The target is an NmrA family NAD(P)-binding protein from Nocardiopsis alba.

Target sequence: MKDTTLVVGATGNVGAQVRRLLVEAGRPVRALSRDVHPEEAGVEWVRGDLTAPETLIPTLDGVGAVFLVWPGLDTEHAREVAGILAERDAHVAYLSSAGIDDGRDEQADPINAMHAEVERALDESGAKATHLRCTSFAASLLEWADQIREGLVRDVFGEARRTLLHERDIAEVAVRVLGEGAHRGERLLLSGPTPLTQVEQVRIIADTLGTRVRFEEVPLDELRSHMRSEGWEDADIEGMITAYAAMVEAEQPVWDTVERITGHPPLGLDRWILDHEADLR

Starting binder sequence: MKKAMRELLKEIKELGGDLDKLSKEEIIELFKRIRRIFSPGNPFGIKKFISFFEKSGKSENEEKKELYEAFKRVMKVIEDEFYDEYEKFIELMM

A model of the two together, with the target as the first chain:
Amino acid sequence: MKDTTLVVGATGNVGAQVRRLLVEAGRPVRALSRDVHPEEAGVEWVRGDLTAPETLIPTLDGVGAVFLVWPGLDTEHAREVAGILAERDAHVAYLSSAGIDDGRDEQADPINAMHAEVERALDESGAKATHLRCTSFAASLLEWADQIREGLVRDVFGEARRTLLHERDIAEVAVRVLGEGAHRGERLLLSGPTPLTQVEQVRIIADTLGTRVRFEEVPLDELRSHMRSEGWEDADIEGMITAYAAMVEAEQPVWDTVERITGHPPLGLDRWILDHEADLR
Amino acid sequence: MKKAMRELLKEIKELGGDLDKLSKEEIIELFKRIRRIFSPGNPFGIKKFISFFEKSGKSENEEKKELYEAFKRVMKVIEDEFYDEYEKFIELMM
């Protein structure tokens, strides 16, 4: 009887794919937003705000599955939201991070600290959560969009490797997990198929789009000079450079999770570029 | 440069309540300008920006604290007036 899926984060890159896949599967979709949305075939838009958790309660009528994106770094309301979801006995697929270090009480950065606290809130409340711990999103490359169109991407650490995830693969895993009622209470580690350096990422962009865009390494001394000119203290500059260097040495893994759950290999970066061609031209 | 930071802070303060009159494109460009001050070179995307941004809010340097507060005001306008764009930014930070 609880056959509706509530999609939180419904206008994000992943959330939009979750909505589309559910509609294509003929599964009832309720999309949560603070904004009013025009009618959309197969989708019921509802208003709700996780920072006012009581607004979530009316959105849960008939809901047995939730795709959850946490809407910021503030976790003040995470336990109350988790409790509401647990009272409804909803299966939650939570968009989380592979960067969480379970061996640490306190995470090294505020994003992973937020994800760790939301995961904990869900688990301790008794919510039936599946945590989708993702590596870097291919959509992060949209930050280079202006530079790509101009033909030159300048950045530091051109040899840093990431296993970029297509948002469609994340969404497909979520939809499968929720549809099957599977992996409740588990942490699923999701990655894209290939560890690519930033130099390789730009080369693939150029090849896929048929353009001349190239990568230019920014020397660290140039970065230091720029940061100093912006008023950064030397200790902060070196601390940031040290943190970035550690990320170069820490390769993101390749896991088979997307293929295990969906039955097909994860999408490559070339596919992501084609799917986002309008943003990159 | 400290000059770029002071000019940006002055621009945001002069806008005051008029921040909510900016177009979507204008407020997003303002957001990007603030990010460039906090994360020169943008070397690994948004996660390191967020970590350093939060440190600036706890800084004893008054100009860094003011920039942090100005950014929060800009993000609040995006959250309140352009929630769909807010969701896209939040997702990229994850």

Every structure here, and every gain, loss or tie, is a computational estimate rather than a measurement.

## Variant 1: F52→Y + E54→N

What does F52→Y + E54→N do in the binder's fourth helix?

Result: The variant underperforms in silico, so the starting sequence remains the working design. Y52 packs against target W232 and M240 as F52 did, and N54 keeps the contact with target P110. These unchanged partners do not explain the drop.

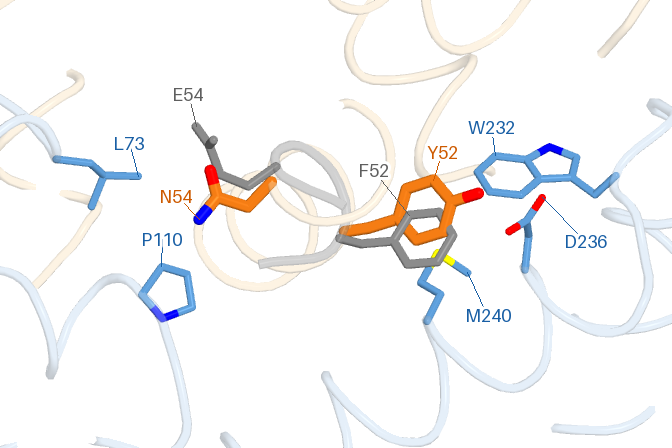
F52→Y + E54→N near target P110, W232 and M240, with old side chains gray, new ones orange and target residues blue. Throughout, dashed lines are the polar contacts of just the one model drawn; only those that persist from model to model count as bonds in the text.

## Variant 2: F38→L + F44→Y

How does the binder's central loop take F38→L + F44→Y?

Result: The score is essentially level, and neither mutation is kept. F38 only grazed target W232, and leucine finds no stable partner. Y44 retains target V248 but trades A160 and Y244 for the more polar R162 and Q198, while binder N42 gains a hydrogen bond to target D155.

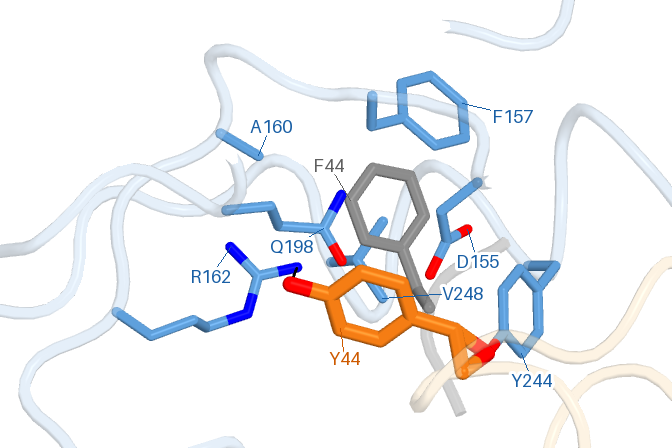
F44→Y with target A160, R162, Q198, Y244 and V248.

## Variant 3: S51→L

What happens with S51→L, a larger, nonpolar side chain in the fourth helix?

Result: The variant ties with the working design and is set aside. Serine only brushed target P110, whereas leucine reaches A243, Y244 and M247. That surface suits leucine chemically, yet the added packing brings no clear predicted benefit.

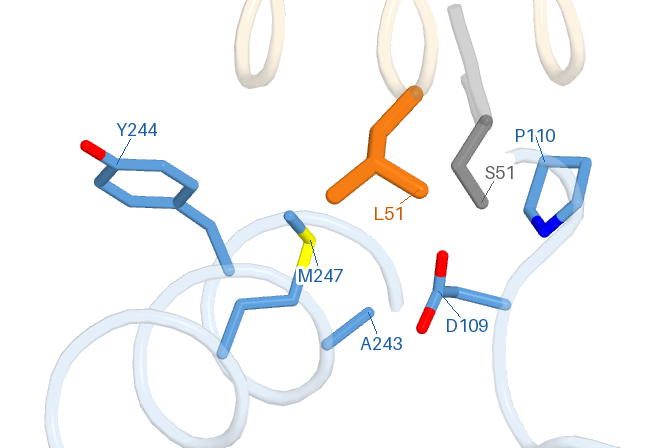
S51→L with target P110, A243, Y244 and M247.

## Variant 4: E91→D + M94→E

How does E91→D + M94→E fare at the binder's C-terminal end?

Result: The modelled interface deteriorates sharply, and the binder can no longer be placed reliably. E91 had hydrogen-bonded to target N13 and the backbone of N13 and V14, while M94 lay against target M114 and H115. Aspartate may be too short for those bonds, or a charge may be unwelcome at 94. The paired change cannot separate the two.

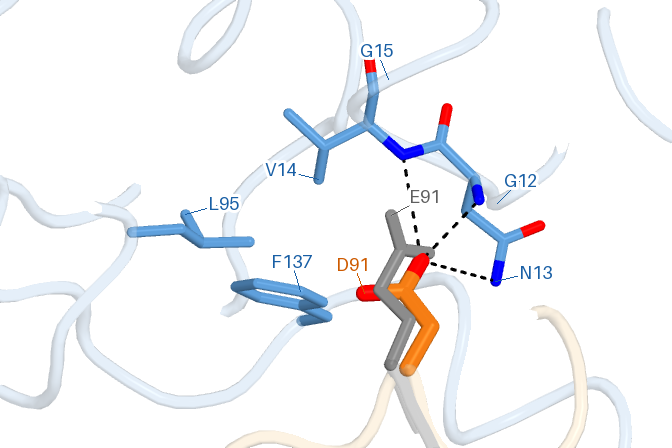
E91→D with target G12, N13, V14 and G15.

## Variant 5: R35→M + E79→G

What follows from R35→M + E79→G, in the binder's third and fifth helices?

Result: The variant is far inferior by the score, with no dependable bound arrangement. Binder R35 had formed a salt bridge with target E143, and binder E79 with target R34. Neither replacement can pair charges, and glycine may also loosen its helix, though the share owed to each mutation is unknown.

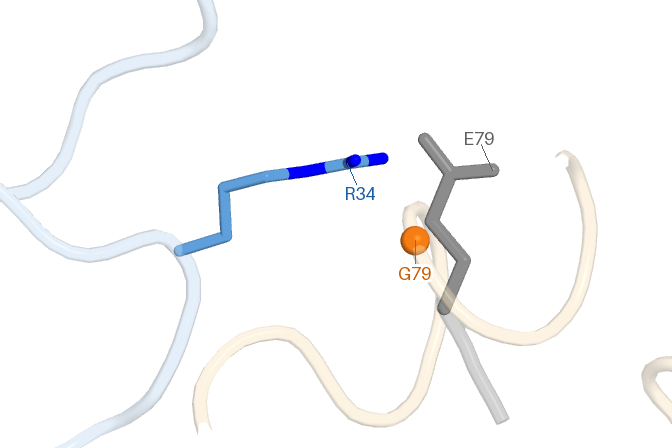
E79→G beside target R34.

## Variant 6: D84→I

What is the effect of D84→I in the binder's last helix?

Result: It underperforms heavily in silico and yields no trustworthy complex. D84 had hydrogen-bonded to target T11 and H37 while sitting close to the like charge of target D35. Isoleucine removes that possible repulsion but cannot make the bonds, which suggests the bonds matter more.

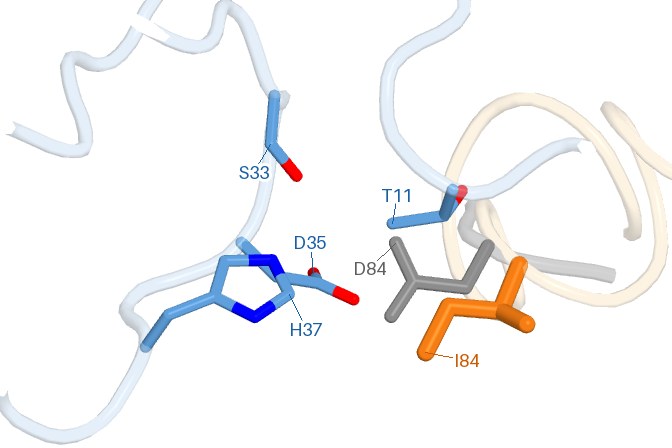
D84→I with target T11, S33, D35 and H37.

## Variant 7: M94→V

What does M94→V do at the binder's final residue?

Result: The modelled interface improves, and this becomes the working design. Methionine lay against target M114 and H115, while the compact valine packs against F137. Nearby, binder L92 gains target F137 and S140, and binder M93 takes over the contact with target G72 from I90. A shorter hydrophobic residue seems to let the tail settle better around the aromatic ring.

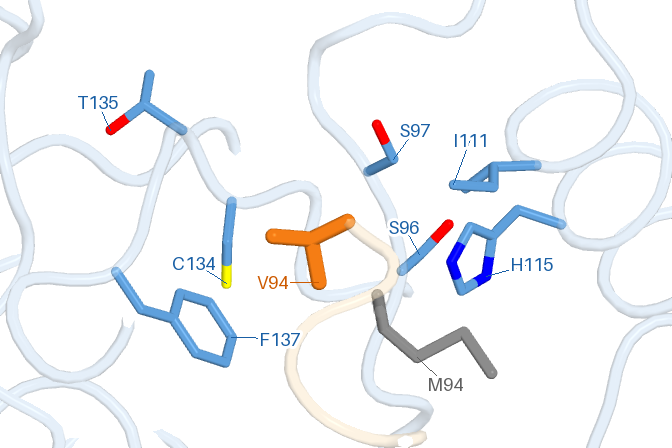
M94→V with target I111, H115, T135 and F137.

## Variant 8: G41→A

How does adding a methyl group to the central loop, with G41→A, turn out?

Result: The score hardly moves, so glycine stays. It had only a glancing contact with target D155. Alanine meets target V218 and binder F44 picks up target V156, but these small nonpolar additions give no evident advantage.

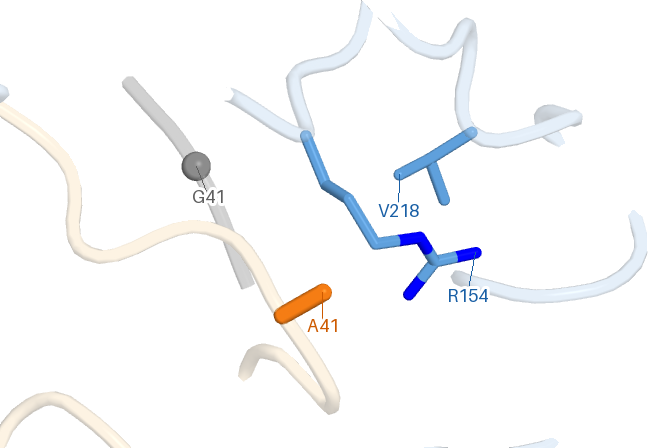
G41→A near target R154 and V218, with the old binder laid onto the new pose.

## Variant 9: N42→G + E87→H

What comes of N42→G + E87→H, in the central loop and last helix?

Result: The variant is markedly inferior by the score. E87 had hydrogen-bonded to the target backbone at G9, A10 and T11, and to the T11 side chain, whereas histidine merely rests against G9. G42 loses the backbone hydrogen bond from N42 to target D155. Binder P43 gains packing on target S140, L141 and W144, apparently too little to compensate. The lost E87 bonds are a plausible cause, but either mutation could contribute.

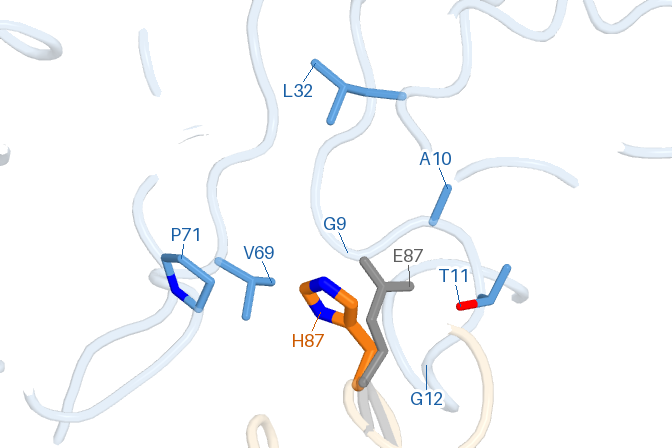
E87→H with target G9, A10, T11 and G12.

## Variant 10: F44→M + M93→L

How does F44→M + M93→L, in the central loop and tail, compare?

Result: It outperforms the working design by a wide margin in silico and replaces it, with V94 retained. F44 had packed against target A160, R162, M247 and V248, yet methionine only skims M240. L93 keeps target I111 and the backbone hydrogen bond to H115, giving up G72 and L73.

The gains appear elsewhere. Binder F38 now packs against target M227, and binder N42 meets target Q147 and hydrogen-bonds to the backbone of R154. The loop may have found a better seat, although neither mutation can be credited alone.

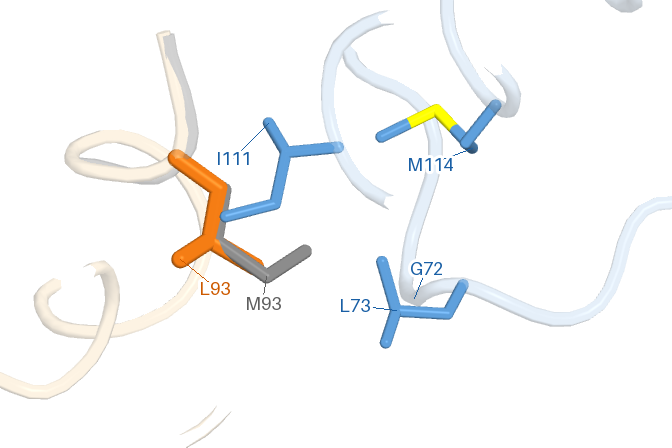
M93→L with target G72, L73, I111 and M114.

## Variant 11: Y83→E + I90→V

What does Y83→E + I90→V do in the last helix?

Result: The modelled interface deteriorates. Y83 lay against target R34, while glutamate hydrogen-bonds to S33 and the R34 backbone but brings negative charge near target D35. V90 still touches target P71. Farther away, binder K32, F38 and P40 lose target D146, M227 and H226, respectively. Repulsion or this wider shift may outweigh the new bonds.

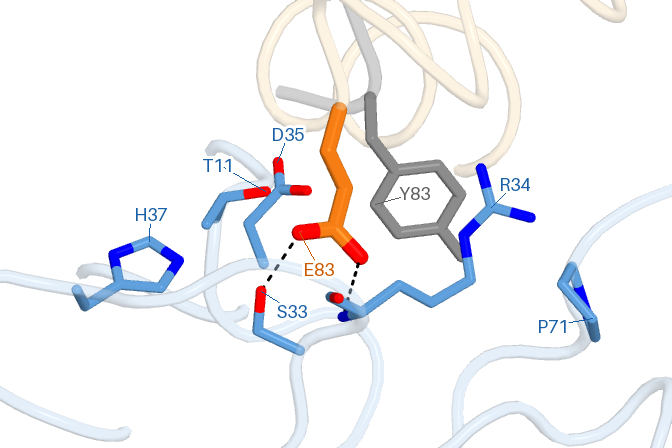
Y83→E with target S33, R34 and D35.

## Variant 12: I46→P

How does the fourth helix respond to I46→P?

Result: The variant underperforms in silico. Proline packs against target E143, which isoleucine scarcely reached, but binder F38 loses target M227 and binder E91 loses target F137. Proline restricts the backbone, so it may alter how the helix and preceding loop sit.

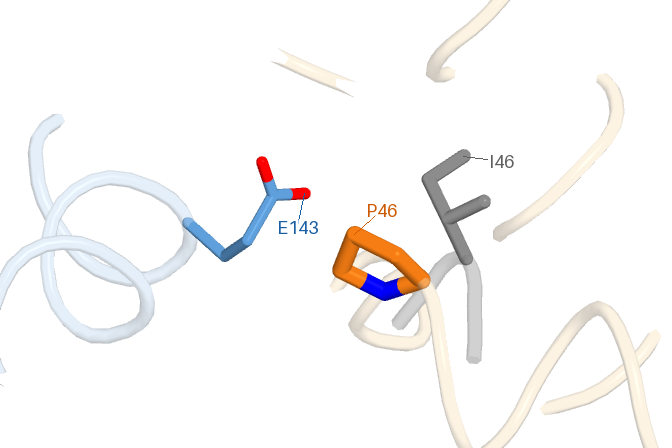
I46→P beside target E143.

## Variant 13: E87→K + E91→G

What happens with E87→K + E91→G, one turn apart in the last helix?

Result: The modelled interface deteriorates severely, leaving no credible placement of the binder. The glutamates had hydrogen-bonded to the target backbone at A10, T11, N13 and V14. Such glycine-rich loops, running into a helix, often hold a nucleotide's phosphates, and carboxylates probably suit the same backbone NH groups. Lysine has the opposite charge, and glycine has no side chain to offer.

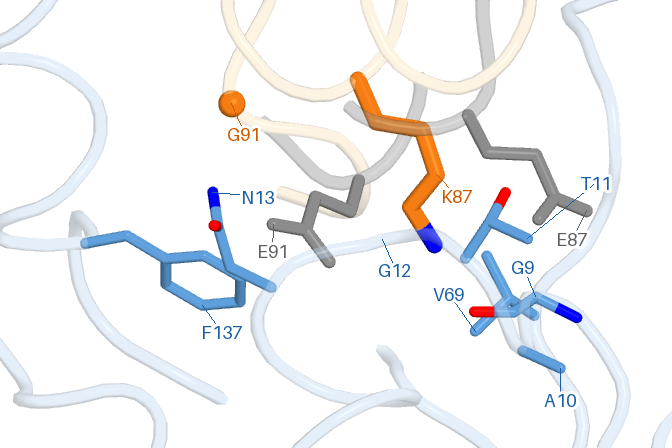
E87→K + E91→G near target G9 to N13, with the variant laid onto the earlier design's pose.

## Variant 14: P40→H

What is the effect of P40→H in the central loop?

Result: The variant is much inferior by the score. Proline packed against target H226, while histidine moves to M227, which binder F38 no longer touches. Binder M5 also loses its backbone hydrogen bond to target E230. Despite new polar contacts elsewhere, the loop may depend on proline's rigidity to hold its shape.

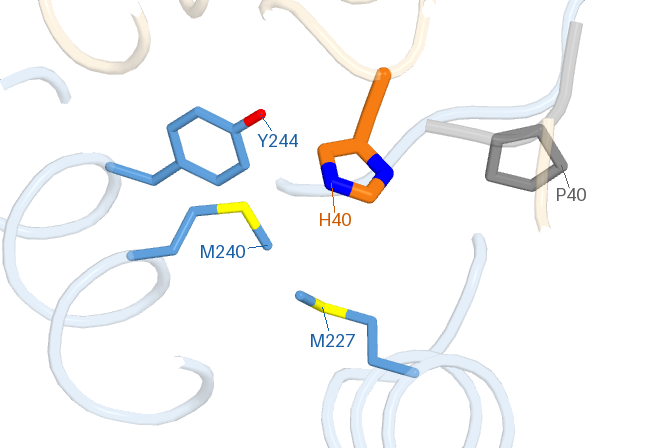
P40→H near target M227, M240 and Y244, with the old binder laid onto the new pose.

## Variant 15: M5→E

How does M5→E fare in the binder's first helix?

Result: It underperforms badly in silico. Methionine packed against target W232 while its backbone hydrogen-bonded to target E230. Glutamate keeps neither contact and sits near the like charge of E230. Lost hydrophobic packing and repulsion are likely causes, and a new salt bridge from binder K48 to target D155 does not offset the drop.

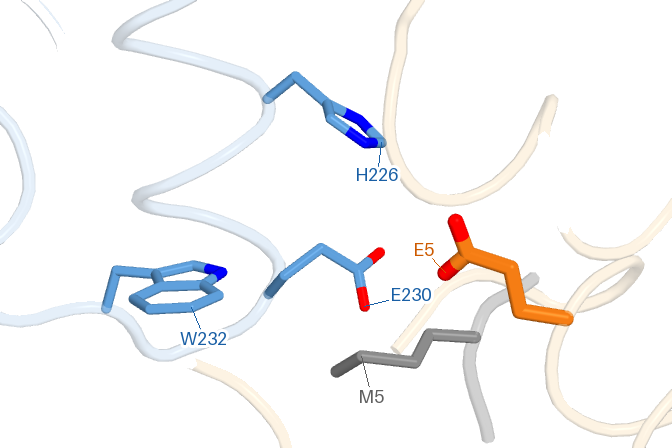
M5→E with target H226, E230 and W232.

## Variant 16: E79→Y

What does an aromatic ring do in the fifth helix, with E79→Y?

Result: The modelled interface deteriorates. Tyrosine still lies along target R34, bonds to it through its own backbone and adds a hydrogen bond to target D49, but the salt bridge is gone. Distant contacts made by binder M5, K32 and F38 also disappear. Together with variant 5, this suggests that negative charge suits the position.

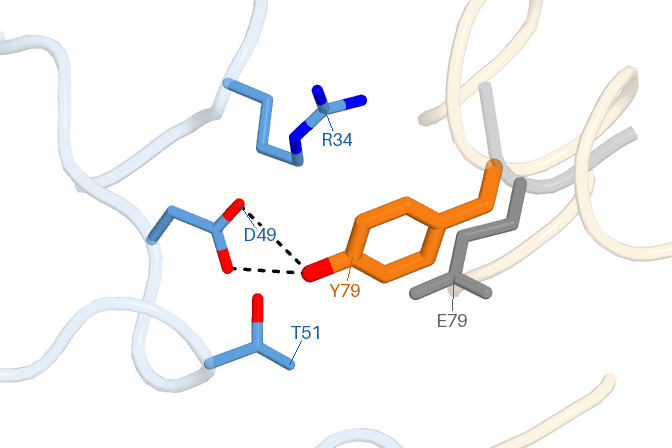
E79→Y with target R34, D49 and T51.

## Variant 17: N42→L

How does N42→L, a nonpolar swap of similar size in the central loop, turn out?

Result: The variant is inferior by the score. Asparagine hydrogen-bonded to target Q147 and the backbone of R154, whereas leucine only packs against D155 and L223. This polar patch appears to favor a side chain that can hydrogen-bond.

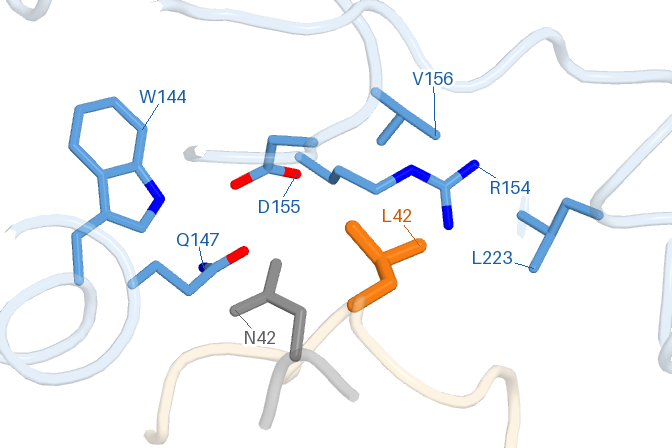
N42→L with target Q147, R154, D155 and L223.

## What the target wants

The best design overall is variant 10, carrying F44→M + M93→L + M94→V. It far outperforms the start in silico, and its interface is predicted with confidence.

Final binder sequence: MKKAMRELLKEIKELGGDLDKLSKEEIIELFKRIRRIFSPGNPMGIKKFISFFEKSGKSENEEKKELYEAFKRVMKVIEDEFYDEYEKFIELLV

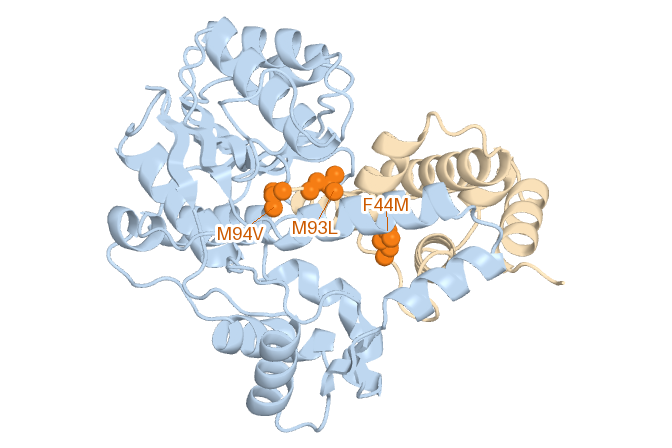
The whole final complex, with the target pale blue, the binder pale orange and side chains that differ from the start as orange spheres.

The predictions favor an acidic face on the binder's last helix, with D84 bonding to target T11 and H37, and E87 and E91 bonding to the target backbone between A10 and V14. Every variant altering one of these fares far worse, although only D84 was changed alone. Beside them, the models prefer a hydrophobic tail, with L92 and V94 against target F137 and L93 against I111.

Elsewhere, the predictions favor binder E79 opposite target R34, a nonpolar M5 against target W232, a rigid P40 at target H226 and a polar N42 at target Q147. Binder R35 and K32 pair with target E143 and D146, and binder F38 lies against target M227, a contact lost in several poorer variants, though none of these three was changed alone.

The models disfavor removing the acidic anchors, adding negative charge near target E230 and possibly D35, and putting proline at binder position 46. They also give little reward for packing as such: extra contacts at binder positions 41 and 51 bring no clear gain, and the best design makes little use of position 44.